# Shaping an antibody interface on a Weissella acetyltransferase

A tryptophan, set beside a tyrosine in a helix, is the most distinctive residue at this site on a GNAT-family acetyltransferase from Weissella. The binder is an antibody Fv, with VH and VL each numbered sequentially along the chain.

Target: MITLVDWSDEQQRERVLALWLQTNTVTHDFIPSEYWQKMYPMVSDLMADATIYVYWQDNQIIGFIGLMETYIAGIFVDSKHQNQGVGYQLIQYVQNKTAVLDLSVYALNEPAWRFYERQGFKIVSENLDDAVGEIEYQMHWAR

Starting Fv: VH: EVQLLESGGGLVQPGGSLRLSCAASGFWPRFSLMNWVRQAPGKGLEWVSSISLSRQKTYYADSVKGRFTISRDNSKNTLYLQMNSLRAEDTAVYYCAGATFFLFFDVWGQGTTVTVSS VL: DIQMTQSPSSLSASVGDRVTITCRSSQRISFFLNWYQQKPGKAPKLLIFVASNLRSGVPSRFRGSGSETDFTLTISGLQPEDSATYYCQQPLSIPWTFGGGTKVEIK

The predicted pose of the binder on its target:
Amino acid sequence: MITLVDWSDEQQRERVLALWLQTNTVTHDFIPSEYWQKMYPMVSDLMADATIYVYWQDNQIIGFIGLMETYIAGIFVDSKHQNQGVGYQLIQYVQNKTAVLDLSVYALNEPAWRFYERQGFKIVSENLDDAVGEIEYQMHWAR
Amino acid sequence: EVQLLESGGGLVQPGGSLRLSCAASGFWPRFSLMNWVRQAPGKGLEWVSSISLSRQKTYYADSVKGRFTISRDNSKNTLYLQMNSLRAEDTAVYYCAGATFFLFFDVWGQGTTVTVSS
Amino acid sequence: DIQMTQSPSSLSASVGDRVTITCRSSQRISFFLNWYQQKPGKAPKLLIFVASNLRSGVPSRFRGSGSETDFTLTISGLQPEDSATYYCQQPLSIPWTFGGGTKVEIK
Repeated sequence: MITLVDWSDEQQRERVLALWLQTNTVTHDFIPSEYWQKMYPMVSDLMADATIYVYWQDNQIIGFIGLMETYIAGIFVDSKHQNQGVGYQLIQYVQNKTAVLDLSVYALNEPAWRFYERQGFKIVSENLDDAVGEIEYQMHWAR
Repeated sequence: EVQLLESGGGLVQPGGSLRLSCAASGFWPRFSLMNWVRQAPGKGLEWVSSISLSRQKTYYADSVKGRFTISRDNSKNTLYLQMNSLRAEDTAVYYCAGATFFLFFDVWGQGTTVTVSS
Repeated sequence: DIQMTQSPSSLSASVGDRVTITCRSSQRISFFLNWYQQKPGKAPKLLIFVASNLRSGVPSRFRGSGSETDFTLTISGLQPEDSATYYCQQPLSIPWTFGGGTKVEIK
């Protein structure tokens, strides 16, 4: 179901990184995909310090949620398994483990911040991401 | 918007120590790395050091490795650079900068000046 | 380390001129090159990222081009406020390195 990732297990580590790469390539399509591939070693090194919970289905990792302390750095779900409640279950899992959570999400990504609102997150501020010219919401949840 | 403000610069003798601070206002966890970049008088830009959001990954230019220590205090939204064993070539304006996507220095402070002179 | 070489180191041009600044890397860096503008007494400001993408709010007279090892920043129709020093920078591998800068002055 949901477990803490074993980062020493190469198969789990590579699967998490593959999901990360897949999602970022699709989500940030204005950045060339080769950027994400070139940054892969640095991202792998930084992820080793994160708390990562993985969602298992049919003996395969199909999603994960990454945390830096109480900050949700991202929720990643395999494109073939979206809309099956995986993201919801990952969020509920971490909400049971902490008193507060924070995240950032672009205002234009309405499905994402509506999803977080349904999980009890509230928009508490916004900032312009000057480099790409997009408004970014800061969202907060507390038990 | 995130704003960055450096402080702690000054005049120090060779071999001395100085600690720079960079106060962040706004939501700084959006930066995957916080960074120090310096500029010697009349010279170009030089990356000095970076620290990850988790504080567990730190990176240093060879010219400062072993002498400088980057750190951050999340309760104070403050980035630090502890500079020890200072040399004349460390004389520069020191900027803090935030990077998103590990790609470019998006937001910069206004800089603080360090002068190492006997 | 990846060395970044800019040319010219300085230039002087008139308002309305077309100005070209080049940046060459010692290794192939694909499209991973950024351009910054720095005015005297101020911090650098991002102009262009990933070779050719203008940062939001940057005037369209600025254009970035190139790939691999050879990159160009072009200012078409130079304006008085473009008087500054311009730096290229590679974000591909640590240490992240900058070019030596190109000072653009208005005649």

None of these antibodies has been made or assayed, and all structures and binding effects are computed. Each mutant is built from the best design so far, called the reference, and compared with it.

## 1. VH F101Y and VL F32W

The first mutant combines VH F101Y in CDR-H3 with VL F32W in CDR-L1. The starting Fv has no reliable placement on the target, so neither phenylalanine has known contacts. Predicted affinity decreases, and both edits are dropped. The mutant also lacks a dependable pose, leaving no contacts to explain the result.

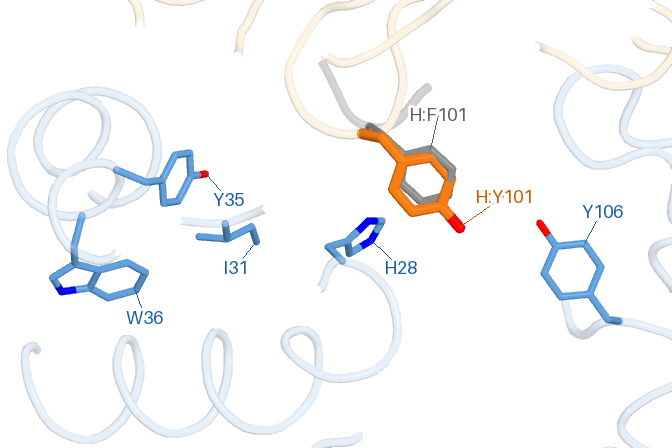
VH F101Y, with the old side chain in gray, the new one in orange, and target residues including His28, Ile31, Tyr35 and Trp36 in blue. These views use one predicted model apiece and draw its polar contacts as dashes; some don't hold up in repeat predictions, and the text doesn't count them.

## 2. VL F32A

VL F32A cuts the same CDR-L1 phenylalanine, its partners still unknown, back to a methyl group. The modelled interface improves, and this mutant becomes the reference. The Fv now takes a defined position, with VL Ala32 against target Tyr35. A bulky ring here probably keeps the loop from approaching that tyrosine.

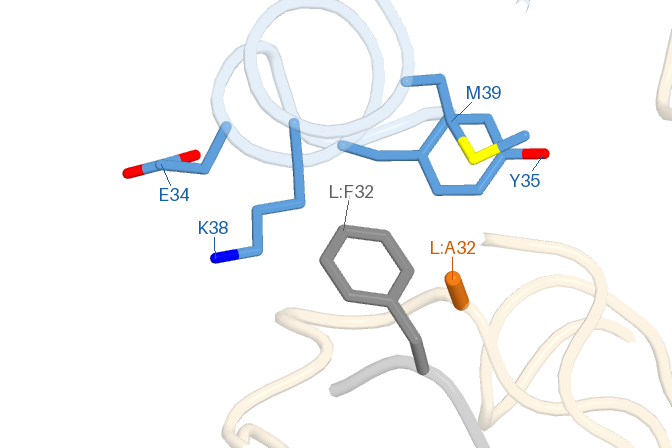
VL F32A with target Glu34, Tyr35, Lys38 and Met39.

## 3. VL I29V

VL I29V shortens a CDR-L1 isoleucine that only grazes target Lys38. Predicted affinity is essentially unchanged, so the reference stands. The valine makes no consistent contact, and a like-charge approach between VH Glu1 and target Asp130 disappears. The original touch probably contributes little.

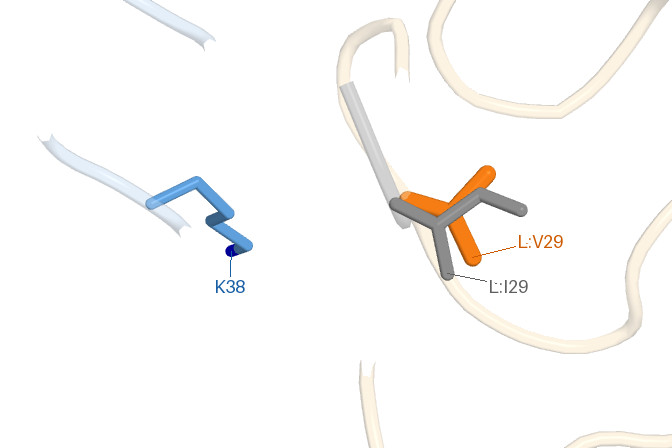
VL I29V with target Lys38.

## 4. VL F31I

In CDR-L1, VL F31I replaces a ring resting on target Pro32 with a branched side chain. The mutant comes out level in the prediction and is set aside. VL Ile31 touches both Pro32 and Tyr35 of the target. Elsewhere, the VH Glu1 backbone gains a hydrogen bond to target Asn127, while VL Leu92 leaves target Met39. Either hydrophobic shape seems to suit this patch.

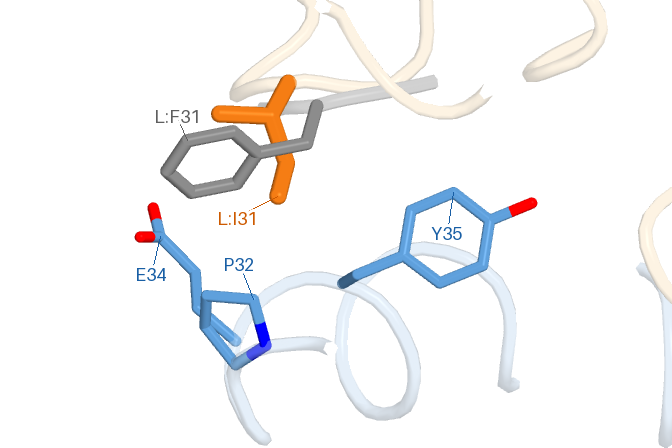
VL F31I with target Pro32, Glu34 and Tyr35.

## 5. VH L103H and VL R28F

VH L103H alters a CDR-H3 leucine lying against target Met39 and Met42. VL R28F replaces a CDR-L1 arginine that forms a backbone hydrogen bond with target Lys38. The modelled interface is about as good as before, and neither edit is kept.

The histidine contacts target Met39 and Leu46, while the phenylalanine merely brushes Lys38. VH Ser54 and Gln56 gain hydrogen bonds to target Asp49, and VH Lys57 stops packing against target Asp45. These gains and losses may cancel.

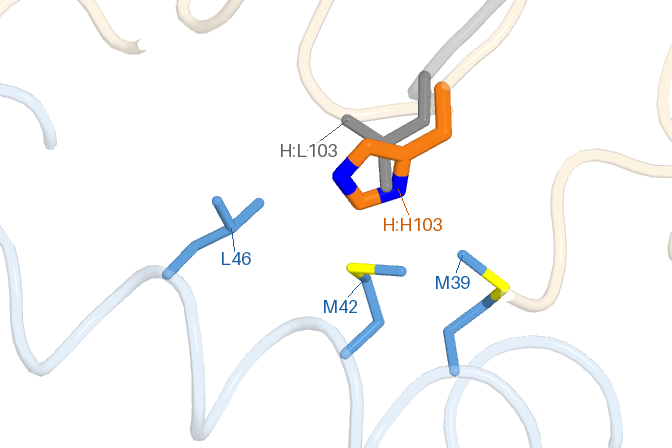
VH L103H with target Met39, Met42 and Leu46.

## 6. VH F27Y and VH S52E

VH F27Y adds a hydroxyl to a CDR-H1 ring that sits against target Tyr71, Asp102 and Gln138. VH S52E replaces a CDR-H2 serine hydrogen-bonded to target Asp49. Predicted affinity falls, and the reference is retained. The mutant cannot be placed reliably. A glutamate facing Asp49 would plausibly be repelled, although the two edits cannot be separated.

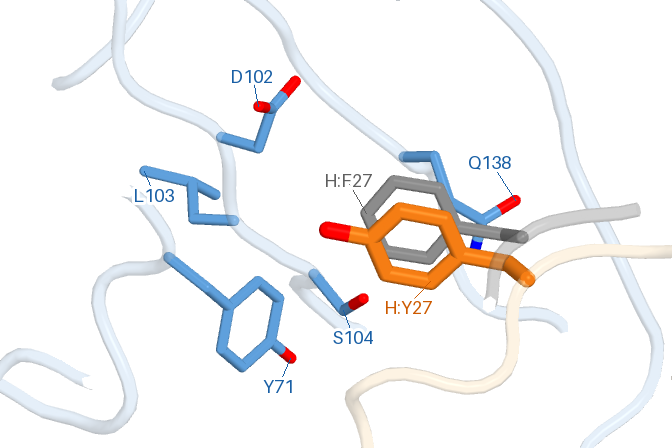
VH F27Y with target Tyr71, Asp102, Ser104 and Gln138.

## 7. VH S52R and VL R55Q

VH S52R changes the same serine beside target Asp49. VL R55Q neutralizes a CDR-L2 arginine that lies against target Asp130 and Ala131 and forms a salt bridge with the aspartate. This pair comes out behind in the prediction and is discarded.

No trustworthy pose remains. The missing salt bridge may be responsible. Alternatively, VH position 52 may lack room for a long side chain of either charge, which would also fit the glutamate mutant.

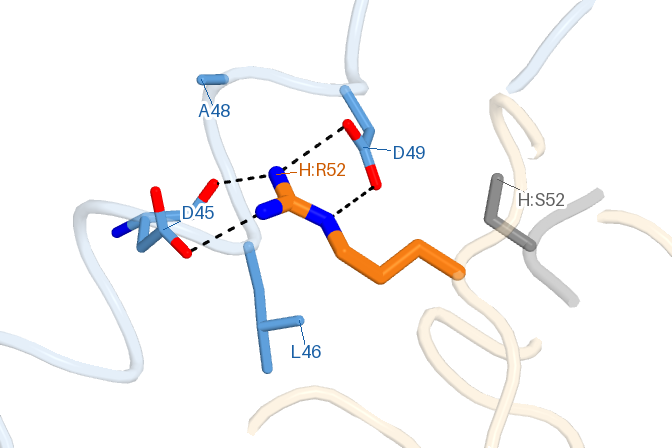
VH S52R with target Asp45, Leu46, Ala48 and Asp49.

## 8. VH Y59Q

VH Y59Q replaces a CDR-H2 tyrosine that hydrogen-bonds to target Asp45. Predicted affinity holds roughly steady, and the tyrosine stays. The glutamine finds no lasting partner, and VH Lys57 also loses its salt bridge to Asp45. These polar contacts may be worth little because water competes for them.

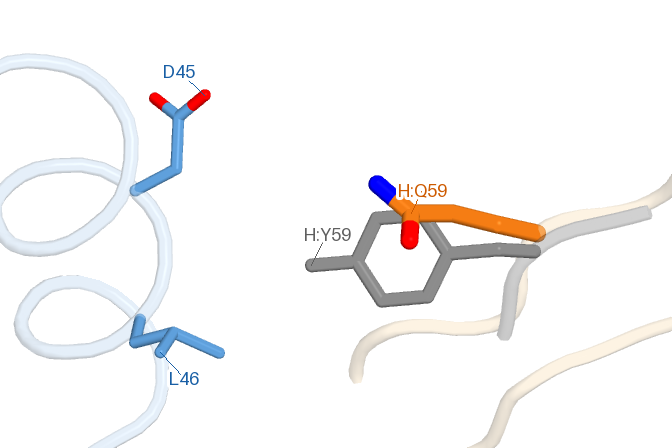
VH Y59Q with target Asp45 and Leu46.

## 9. VH R30Y and VL F49I

VH R30Y removes a CDR-H1 arginine that forms a salt bridge with target Glu136. VL F49I changes a framework phenylalanine resting on target Ala131. The modelled interface deteriorates, so neither edit carries forward. The Fv no longer settles in a clear position. Loss of the charge pair or of the ring's packing could account for this.

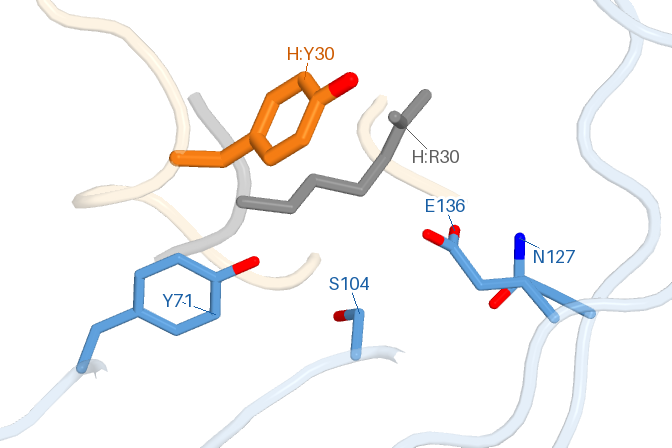
VH R30Y with target Tyr71, Ser104, Asn127 and Glu136.

## 10. VH F102Y

VH F102Y modifies a CDR-H3 residue that nestles against target His28, Ile31 and Trp36 and makes a backbone hydrogen bond with Tyr35. The prediction shows no appreciable difference, and the reference is unchanged. The tyrosine preserves those contacts and adds a hydrogen bond to target His28. That bond may only repay the cost of stripping water from the hydroxyl.

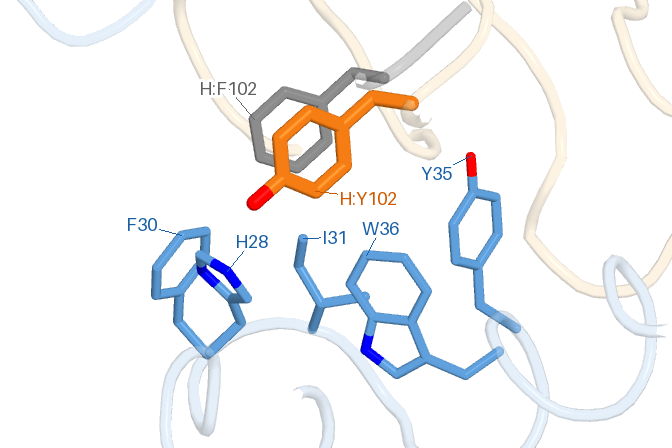
VH F102Y with target His28, Phe30, Ile31, Tyr35 and Trp36.

## 11. VL I94F

VL I94F enlarges a CDR-L3 side chain that leans on target Met42. Predicted affinity rises sharply, making this mutant the reference.

The phenylalanine keeps the same partner, probably covering the polarizable methionine more fully with its flat ring. VL Phe31 also gains contact with target Tyr35, while VH Leu103 leaves target Met39. Like-charge approaches disappear between VH Glu1 and target Asp130, and between VH Asp106 and target Asp129. A slight resettling of the whole Fv may therefore contribute.

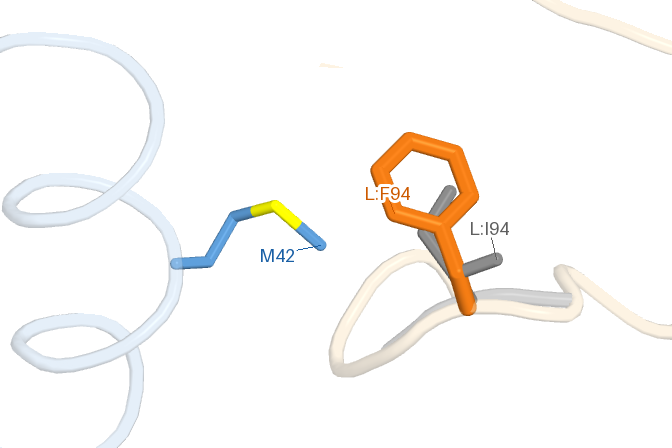
VL I94F with target Met42.

## 12. VH R30D and VL I29E

VH R30D and VL I29E introduce acids in CDR-H1 and CDR-L1. In the current reference, the arginine only skims target Glu136 and the isoleucine only skims target Lys38. The pair is expected to reduce affinity greatly and is not adopted.

The mutant has no dependable pose. The aspartate may be repelled by Glu136, or the glutamate may disturb a loop that a hydrophobic side chain normally supports. Either way, sparse contact does not guarantee that a position is free to change.

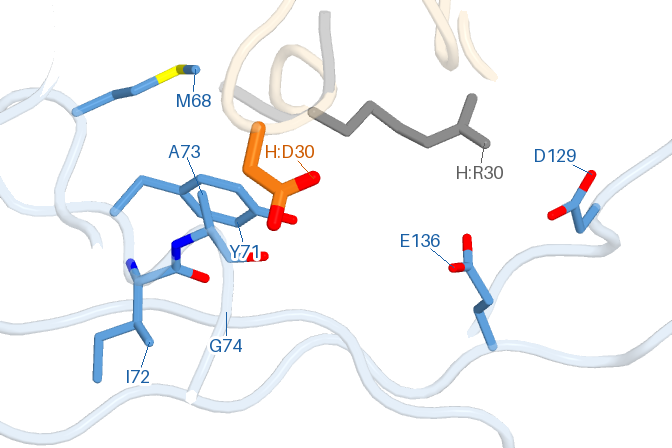
VH R30D, laid onto the reference pose, with target residues including Met68, Tyr71, Asp129 and Glu136.

## 13. VH S54T and VH Q56R

VH S54T and VH Q56R both lie in CDR-H2, where the serine hydrogen-bonds to target Asp49 and the glutamine makes only glancing contact with it. Together they are expected to enhance affinity, and the mutant becomes the reference.

The threonine retains the hydrogen bond and packs against target Asp49, Met68 and Glu69. The arginine forms a salt bridge with Asp49 and hydrogen-bonds to its backbone. Added packing and complementary charge are both plausible causes, but neither edit is examined alone.

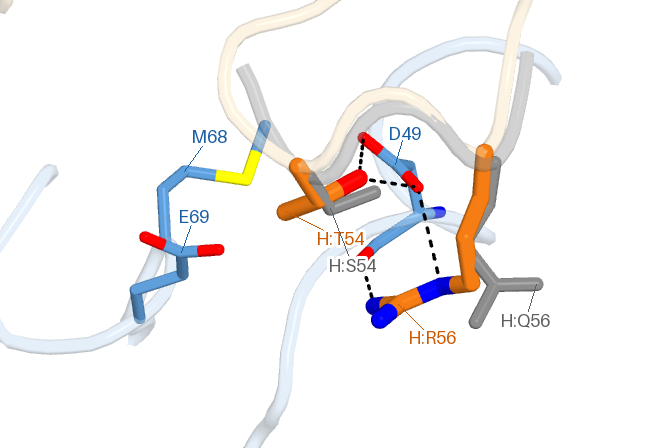
VH S54T and Q56R with target Asp49, Met68 and Glu69.

## 14. VH F27E

VH F27E substitutes an acid for the CDR-H1 ring lying against target Tyr71, Asp102 and Gln138. The mutant comes out far behind in the prediction, and the phenylalanine is kept.

The glutamate touches target Asn127 and Gln138 but neither Tyr71 nor Asp102. VH Phe102 gains a backbone hydrogen bond to target Tyr35, evidently too little to compensate. The likely costs are lost aromatic packing and a negative charge near an already acidic surface.

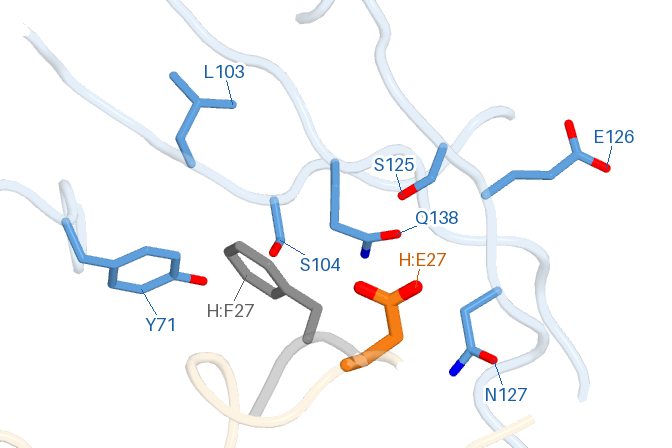
VH F27E with target residues including Tyr71, Ser104, Asn127 and Gln138.

## What the target wants from a binder

The best design overall is mutant 13, carrying VL F32A, VL I94F, VH S54T and VH Q56R. It has a well-defined modelled interface and comes out far ahead of the starting Fv in the prediction.

Final Fv: VH: EVQLLESGGGLVQPGGSLRLSCAASGFWPRFSLMNWVRQAPGKGLEWVSSISLTRRKTYYADSVKGRFTISRDNSKNTLYLQMNSLRAEDTAVYYCAGATFFLFFDVWGQGTTVTVSS VL: DIQMTQSPSSLSASVGDRVTITCRSSQRISFALNWYQQKPGKAPKLLIFVASNLRSGVPSRFRGSGSETDFTLTISGLQPEDSATYYCQQPLSFPWTFGGGTKVEIK

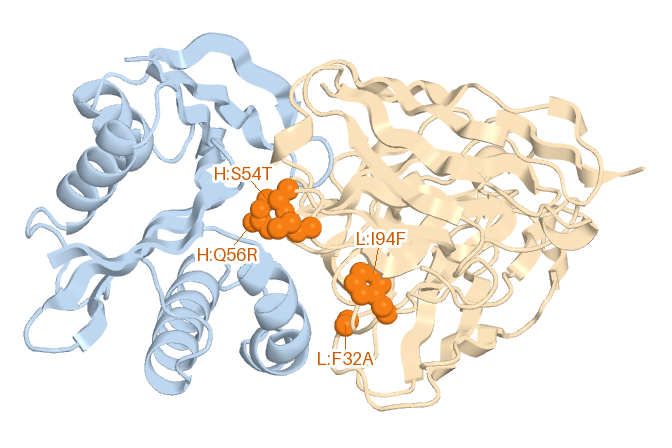
The final complex, with the target in pale blue, the binder in pale orange, and side chains that differ from the start as orange spheres.

The predictions favor aromatic rings at VL 94, against target Met42, and at VH 27, against target Tyr71, with a small side chain at VL 32 beside target Tyr35. In CDR-H3, VH Phe101 and Phe102 pack around target Trp36, and VH Leu103 meets target Met42 and Leu46. VL 31 accepts either phenylalanine or isoleucine.

Around target Asp49, the favored arrangement combines small hydroxyl-bearing residues at VH 52 and 54 with arginine at VH 56. Nearby, VH Arg55 and Lys57 pair with target Glu69 and Asp45.

The predictions argue against bulk at VL 32 and an acid at VH 27. Paired edits also suggest caution with long side chains at VH 52, acids at VH 30 or VL 29, and the loss of VH Arg30, VL Phe49 or VL Arg55.